# Fitting a nanobody to a mixed surface on a DUF6922 protein

How does a binder cover greasy aromatic side chains without stranding the charged groups beside them? Nonpolar surface gains from being shielded from water, while a buried charge needs a partner. Our site, on a DUF6922 domain-containing protein from Bacillota, presents both kinds of chemistry across its helices and loops.

The target sequence, possibly one domain of the protein: MKKTIPERFKIYFWDVNIDEIDLEKHKRFVIERILNYGDHQALFWLKENYDETMIKEAVKKSRNLTRKTARFWQAYFNLSEEEMRCFTKF

The starting binder, a 115-residue nanobody: EVQLVESGGGLVQTGDSLRLSCAASGSTLPILASAWFRQAPGKQRELVARVFSSGSTKYADFAKVRFTISRDTAKQTVYLQMSSLRPEDTAVYYCAVRIEERIYWGQGTQVTVSS

Predicted starting complex, target first:
């Protein structure tokens, strides 16, 4: 079955055609957006749909996290700056 | 760094019109999408209208007839023309823009509509 983004969280995706978002195909984008801009209910929903390994990989590989988001999740996952693309130039 | 400054809010009467402006500064990169949101006391922030760089728009149901979102790309400015204002339109109005992969928010402008 195809899961969709709940109505109350669609506000975080106002800048795209939401019907085109697939939770499997676009998982990096969905994770990044919720980590950057979602409230705690959106984060709870995110954790129900993506396991912690997937979220950790998004944190490590994303270049699109805000500074606040990147620092929070760096501490949460106990990551070095070298492990995170947000903090490397390459 | 990108900064958004909203203006045009204020106290008006039922039936009045207002034009909100949101000027983006700190970047010469194109704005890929723009939106207006509003938040009334005790309510969650809600989308009023958005516009893509393609020109495609979307409006909340309460805004479809009475409000128009537009933009001036040369000025990096997005507008919300509000007409036939009602007391229930009272809220802080926020603009948002997407530049590259990031979303930027303004600090908001108060609109108060008296009966």
């Amino acid at each position: 079955m195809k899961k969709t983004i709940p109505e109350r969280f669609k506000i975080y995706f106002w800048d795209v055609n939401i019907d085109e978002i697939d939770l499997e195909k676009h998982k990096r984008f969905v994770i990044e957006r919720i980590l950057n801009y979602g409230d705690h209910q959106a984060l709870f929903w995110l954790k129900e749909n993506y396991d912690e390994t997937m979220i950790k990989e998004a944190v490590k590989k994303s270049r699109n996290l805000t500074r606040k988001t990147a620092r929070f999740w760096q501490a949460y996952f106990n990551l070095s700056e070298e492990e995170m693309r947000c903090f490397t130039k390459f | 760094e990108v900064q958004l400054v909203e203006s045009g809010g204020g106290l008006v009467q039922t039936g009045d019109s207002l034009r909100l402006s949101c000027a983006a500064s700190g970047s010469t990169l194109p704005i890929l999408a723009s939106a207006w949101f509003r938040q009334a006391p005790g309510k969650q922030r809600e989308l009023v209208a958005r516009v893509f760089s393609s020109g495609s728009t979307k409006y909340a149901d309460f805004a479809k007839v009475r409000f128009t979102i537009s933009r001036d790309t040369a000025k990096q400015t997005v507008y919300l023309q509000m007409s036939s204002l009602r007391p229930e339109d009272t809220a802080v109005y926020y603009c948002a823009v997407r530049i590259e992969e990031r979303i930027y928010w303004g600090q908001g402008t108060q609109v108060t509509v008296s009966s």

All structures and outcomes here are computed, and none comes from an experiment. Residues are numbered sequentially along each chain, without an antibody numbering scheme. Each variant is built on and compared with the baseline, the best design up to that point.

## CDR3 and its neighbors

What does A96E do in CDR3, where the binder's Ala96 rests against the target's Trp14? Computed binding goes down sharply. The variant has no reliable bound structure, so its contacts are unknown, but a longer, charged side chain probably fits poorly against the tryptophan ring.

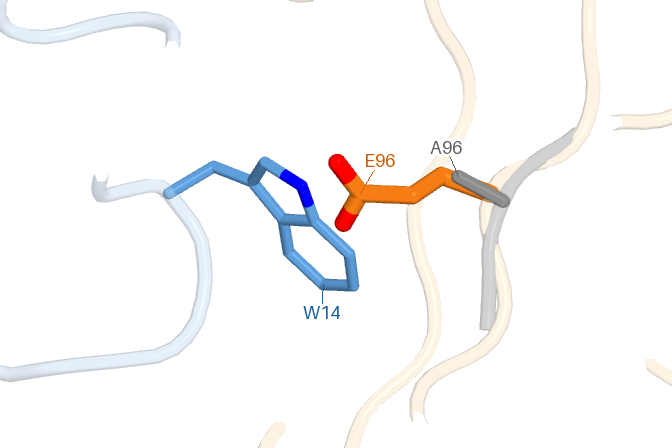
A96E near the target's Trp14, overlaid on the baseline pose, with the old side chain in gray, the new one in orange and target residues in blue. Dashes in these pictures mark polar contacts in a single prediction; only those that persist from model to model count as bonds in the text.

How about E101M, which replaces a CDR3 glutamate lying against the target's Asn64? This variant ranks higher and becomes the baseline. Methionine keeps that contact and also reaches the target's Phe29. Its flexible, nonpolar chain is plausibly better company for an aromatic ring than a carboxylate is.

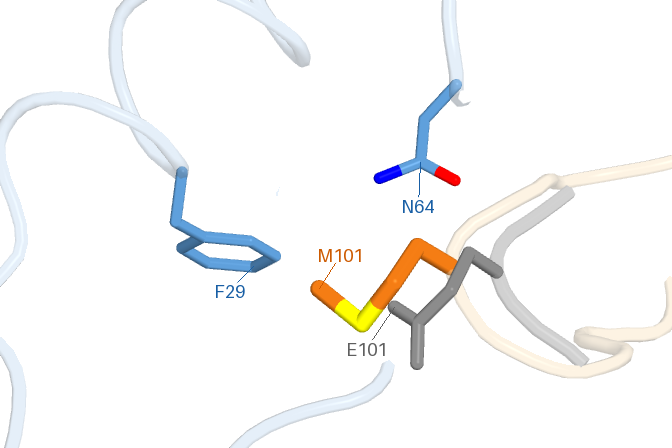
E101M with the target's Phe29 and Asn64.

What happens with R50D/A96M/R98Y? The binder's Arg50, in CDR2, and Ala96 both touch the target's Trp14, while its Arg98 forms a salt bridge with the target's Asp15. The predicted loss is large, and no dependable pose emerges. A lost charge pair or crowding at the tryptophan could be responsible, but the substitutions cannot be judged separately.

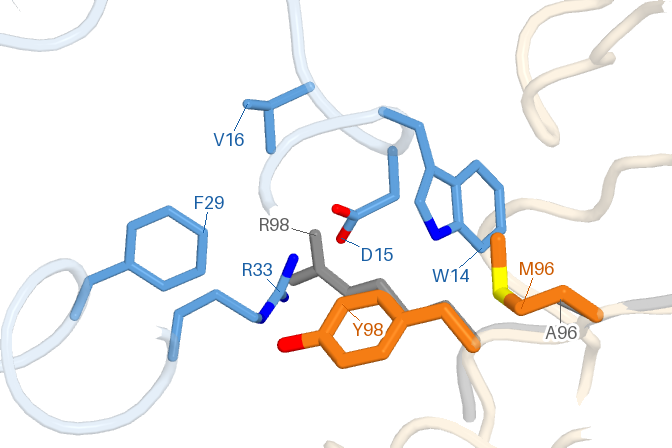
R98Y and A96M overlaid on the baseline pose, near the target's Trp14, Asp15 and Arg33.

And A33I/R102L/I103V? Ala33, in CDR1, touches the target's Trp14 and Asp15, and Arg102 lies against its Asn64 and Thr66. Ile103 contacts the target's Trp14, Asp15, Arg33 and Tyr37, with a backbone hydrogen bond to the last. Computed binding goes up, and the set is carried forward.

Ile33 keeps alanine's partners, Leu102 only grazes the target, and Val103 retains Trp14 and Tyr37, hydrogen bond included. The binder's Trp105 now meets the target's Trp14, while its Phe52 eases away from the target's Asp15 and Val16. Better packing around Trp14 may explain the gain, though no single substitution can claim it.

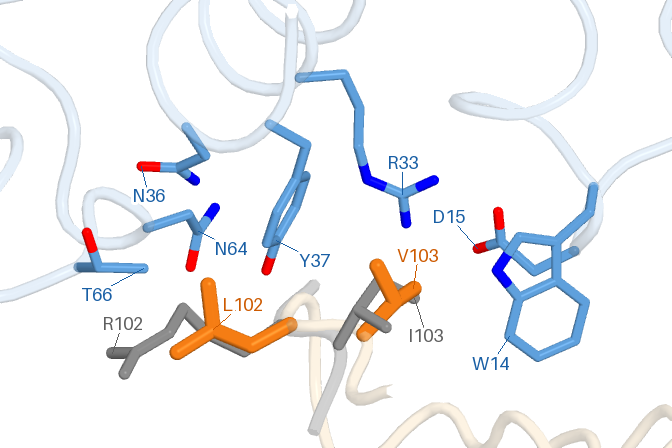
I103V and R102L among the target's Trp14, Asp15, Arg33, Asn36, Tyr37, Asn64 and Thr66.

Does V103F change things, given that valine touches the target's Trp14 and Tyr37? Predicted binding is about level, so valine stays. Phenylalanine keeps the backbone hydrogen bond and adds the target's Asp15 and Arg33, but the binder's Trp105 leaves Trp14. The changes may simply offset each other.

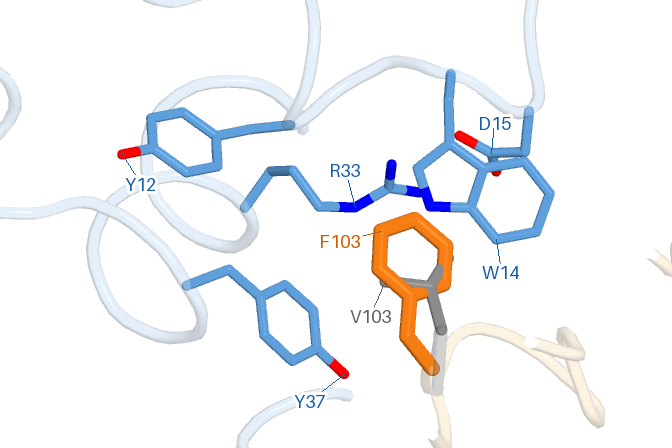
V103F with the target's Tyr12, Trp14, Asp15, Arg33 and Tyr37.

## Around the target's Trp14 and Asp15

What comes of R50V, at an arginine that hydrogen-bonds to the backbone of the target's Trp14? The variant ranks lower. Valine touches the tryptophan, but its side chain cannot donate a hydrogen bond, and the binder's Trp105 also loses its contact there. Nonpolar packing seems an inadequate replacement for arginine's polar reach.

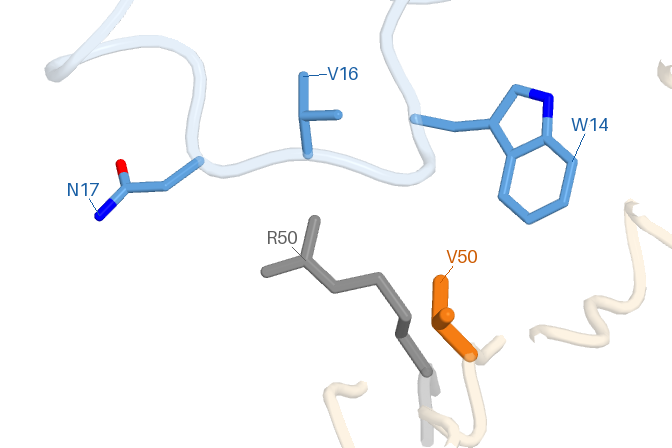
R50V beside the target's Trp14, Val16 and Asn17.

How does I33G fare, where isoleucine sits against the target's Trp14 and Asp15? It is predicted to diminish binding. Glycine hardly reaches Trp14, and although the binder's Phe52 and Arg98 pick up contacts nearby, they do not appear to compensate. Removing the side chain probably leaves a gap and may loosen CDR1.

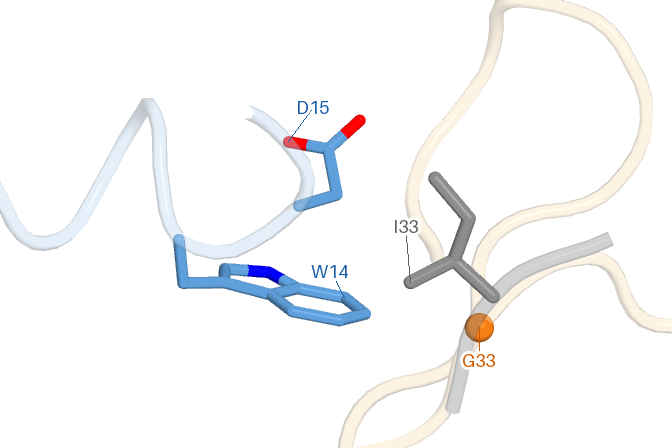
I33G with the target's Trp14 and Asp15.

What about I33H/M101L/V103H? Ile33 touches the target's Trp14 and Asp15, Met101 its Phe29 and Asn64, and Val103 its Trp14 and Tyr37. Computed binding falls steeply, even though His103 adds hydrogen bonds to the target's Trp14, Asp15 and Arg33. His33 keeps the same partners, but Leu101 loses Phe29 and the binder's Trp105 loses Trp14. New hydrogen bonds may fail to repay the cost of burying polar groups, although the blame cannot be placed on one substitution.

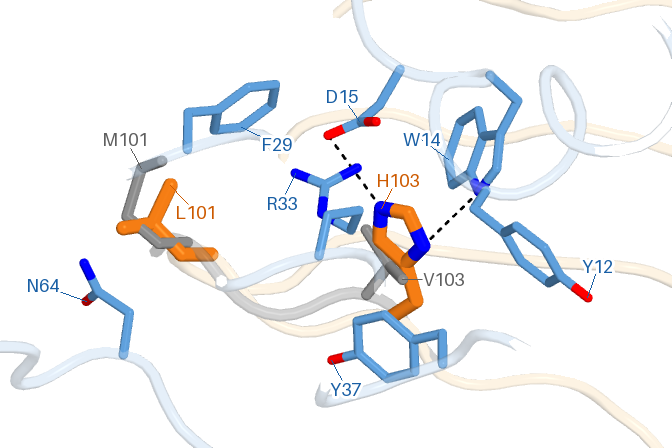
V103H and M101L among target residues including Trp14, Asp15, Phe29, Arg33, Tyr37 and Asn64.

## Binder position 102

What does L102S do to a leucine that merely brushes the target's Asn36, Tyr37, Asn64 and Thr66? The result is a large predicted loss. Serine keeps only a faint contact with Tyr37. Such light contacts hardly explain so big a drop, but leucine may shield this patch or help shape CDR3.

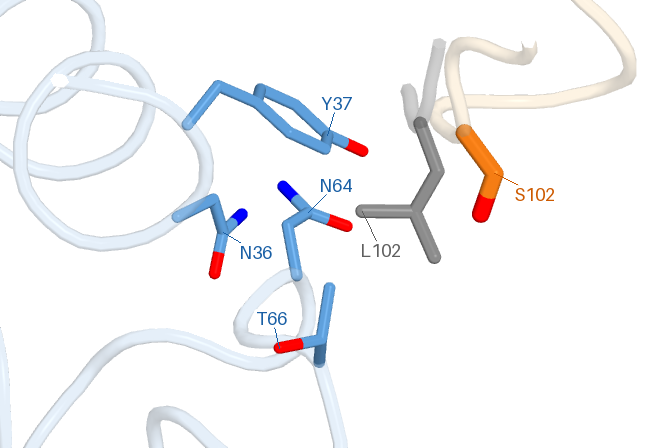
L102S with the target's Asn36, Tyr37, Asn64 and Thr66.

Is the answer different for L102V, a nonpolar replacement for the same lightly touching leucine? This too ranks far lower, although valine makes a firm contact with the target's Asn64. Nonpolar character alone seems insufficient. Serine and valine are both shorter than leucine, so reach may matter.

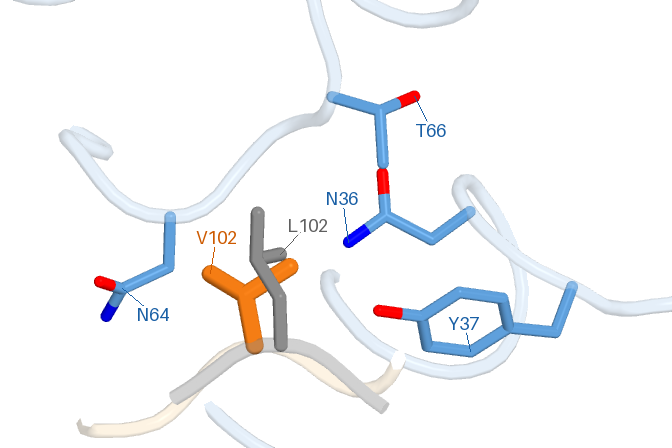
L102V with the target's Asn36, Tyr37, Asn64 and Thr66.

## The target's loop from Trp14 to Asn17

What follows from F52V in CDR2, where phenylalanine currently just skims the target's Asp15? Computed binding is essentially unchanged, and the baseline stands. Valine makes no consistent contact with the target, which suggests that the ring contributes little in this particular baseline.

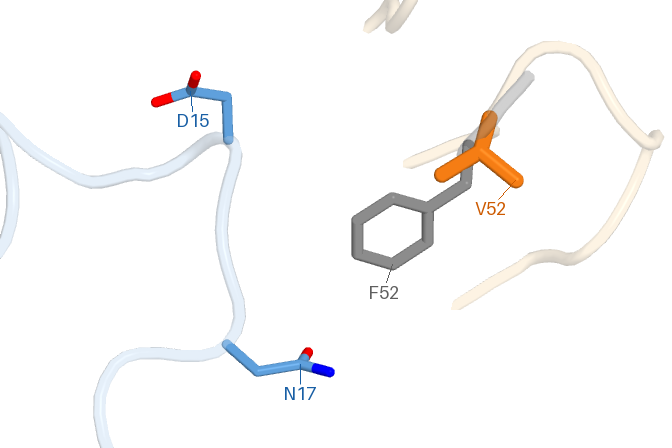
F52V near the target's Asp15 and Asn17.

And R98H? The binder's Arg98 pairs with the target's Asp15, but also sits near the like charge of the target's Arg33. The substitution is predicted to diminish binding greatly, leaving no trustworthy pose. Histidine is shorter and mostly neutral, so losing the salt bridge probably outweighs any relief from repulsion.

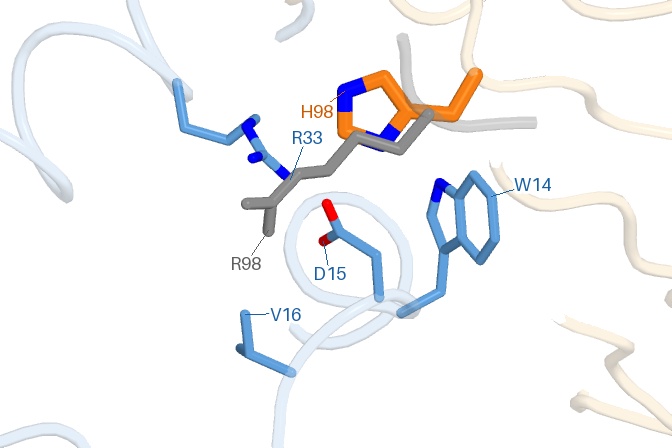
R98H overlaid on the baseline pose, with the target's Trp14, Asp15, Val16 and Arg33.

How does A35G/F52Y/V97P turn out? The binder's Ala35 rests on the target's Trp14, while Phe52 and Val97 make glancing contact with its Asp15 and Trp14, respectively. Computed binding goes down. Gly35 scarcely meets the tryptophan, Tyr52 still only skims Asp15, and Pro97 has no stable contact. The binder's Ala96 and Trp105 also lose Trp14, and its Arg98 packs less against Asp15. The whole pocket may loosen, though which substitution is responsible remains open.

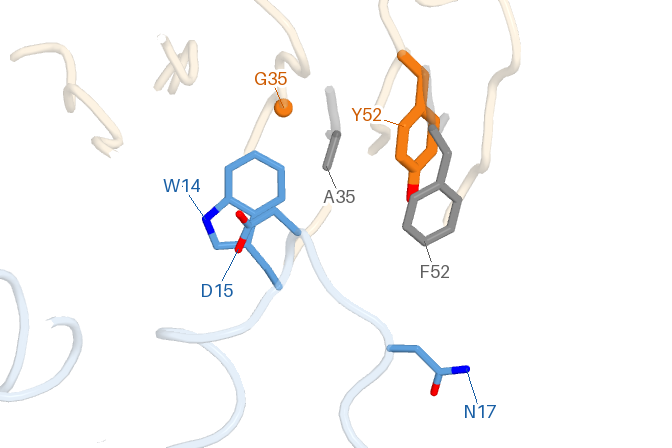
A35G and F52Y with the target's Trp14, Asp15 and Asn17.

What of I33T, which swaps the isoleucine against the target's Trp14 and Asp15 for a smaller branched residue? It brings a predicted gain and becomes the baseline. Threonine keeps both partners, while the binder's Phe52 gains the target's Val16 and its Val103 gains Asp15. A compact side chain with a hydroxyl may suit this half-aromatic, half-charged spot, filling space that glycine leaves empty while letting its neighbors settle closer.

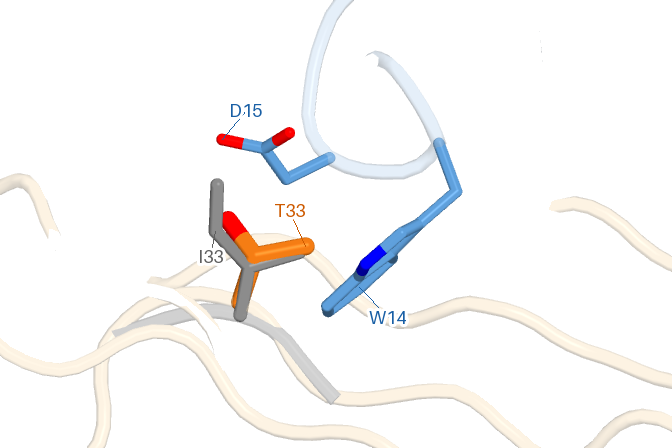
I33T with the target's Trp14 and Asp15.

What does F52L do, now that the phenylalanine lies against the target's Val16 and Asn17? The variant ranks much lower. Leucine only brushes the target's Asp15 and Asn17, the binder's Val103 loses Asp15, and its Trp105 loses the target's Ile11 and Trp14. Valine was tolerated here when the ring was hardly engaged, so the ring's value probably depends on its surroundings.

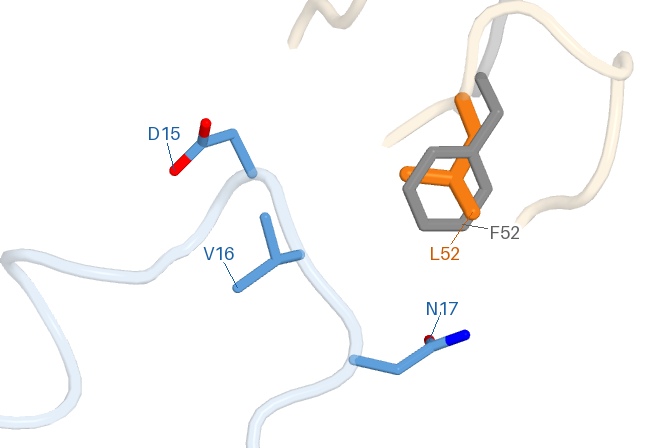
F52L with the target's Asp15, Val16 and Asn17.

How does A96F compare, putting an aromatic ring where alanine meets the target's Trp14? Computed binding drops heavily, and no reliable pose is found. Acidic and aromatic replacements have now both lost, as has the combination containing methionine. The simplest inference is that there is room only for a small side chain.

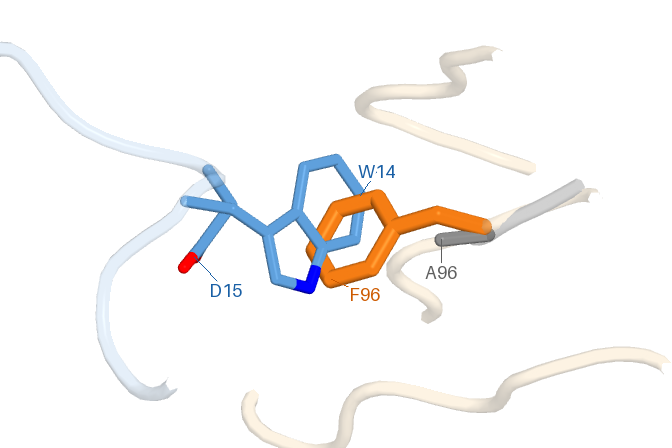
A96F overlaid on the baseline pose, beside the target's Trp14 and Asp15.

## The CDR3 and CDR2 sides of the interface

What happens with L102Y, at the leucine that lightly touches the target's Asn36, Tyr37, Asn64 and Thr66? It ranks about the same, and leucine is retained. Tyrosine settles against Asn64 and Thr66, while the binder's Val103 loses the target's Asp15. Set beside serine and valine, this suggests that the position needs length or bulk more than a particular contact.

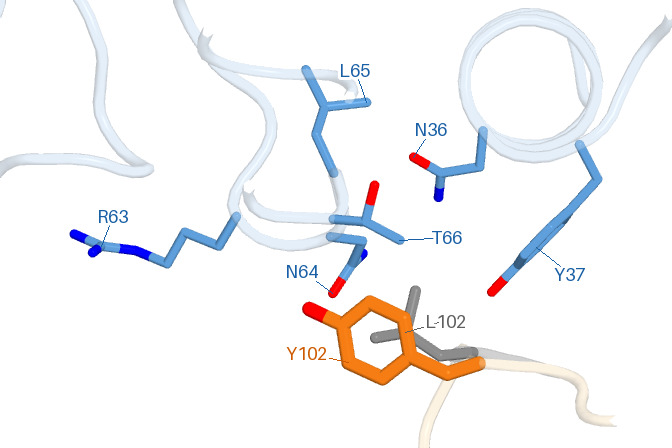
L102Y with the target's Asn36, Tyr37 and Arg63 through Thr66.

And R50Y? In this baseline, the arginine touches the target's Trp14 and hydrogen-bonds to its Asn17 and to the backbone of its Trp14 and Val16. The predicted loss is large. Tyrosine preserves the Trp14 interactions but loses the other hydrogen bonds, and the binder's Phe52 slips off Val16. A lone hydroxyl apparently cannot span the loop as arginine's guanidinium group does.

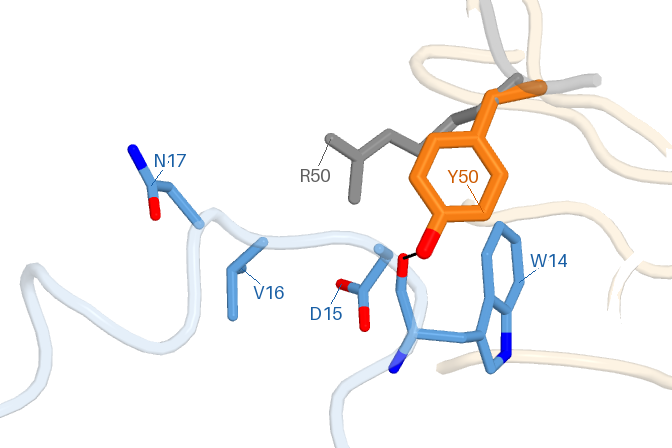
R50Y with the target's Trp14, Asp15, Val16 and Asn17.

## The whole interface

The best design carries A33T/E101M/R102L/I103V. It ranks far higher than the starting nanobody in computed binding, and its interface is predicted with confidence.

Its sequence: EVQLVESGGGLVQTGDSLRLSCAASGSTLPILTSAWFRQAPGKQRELVARVFSSGSTKYADFAKVRFTISRDTAKQTVYLQMSSLRPEDTAVYYCAVRIEMLVYWGQGTQVTVSS

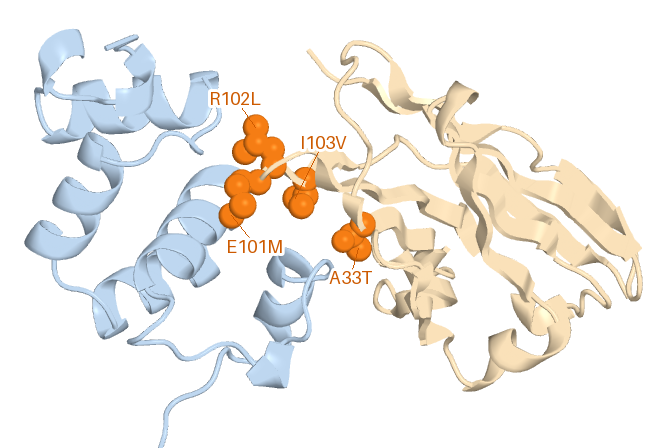
The final complex, with the target in pale blue, the binder in pale orange and side chains that differ from the start as orange spheres.

The predictions favor a close-fitting pocket for the target's Trp14. On the binder, that means small alanines at 35 and 96, a compact threonine at 33 and a nonpolar residue at 103, where valine and phenylalanine fare alike and both keep the backbone hydrogen bond to the target's Tyr37. The framework residues Phe37 and Trp105 complete the pocket and, with Arg45, cover the target's Ile11.

Around that pocket, the models favor the binder's Arg98 as a partner for the target's Asp15, and its Arg50 for hydrogen bonds along the same loop. They also prefer methionine at 101, reaching the target's Phe29, and a side chain as long as leucine or tyrosine at 102. With threonine at 33, they favor keeping the binder's Phe52 against the target's Val16 and Asn17.

The changes to avoid, by these predictions, are bulk or charge at binder position 96, glycine at 33, short side chains at 102, and replacing the arginine at 50 or 98.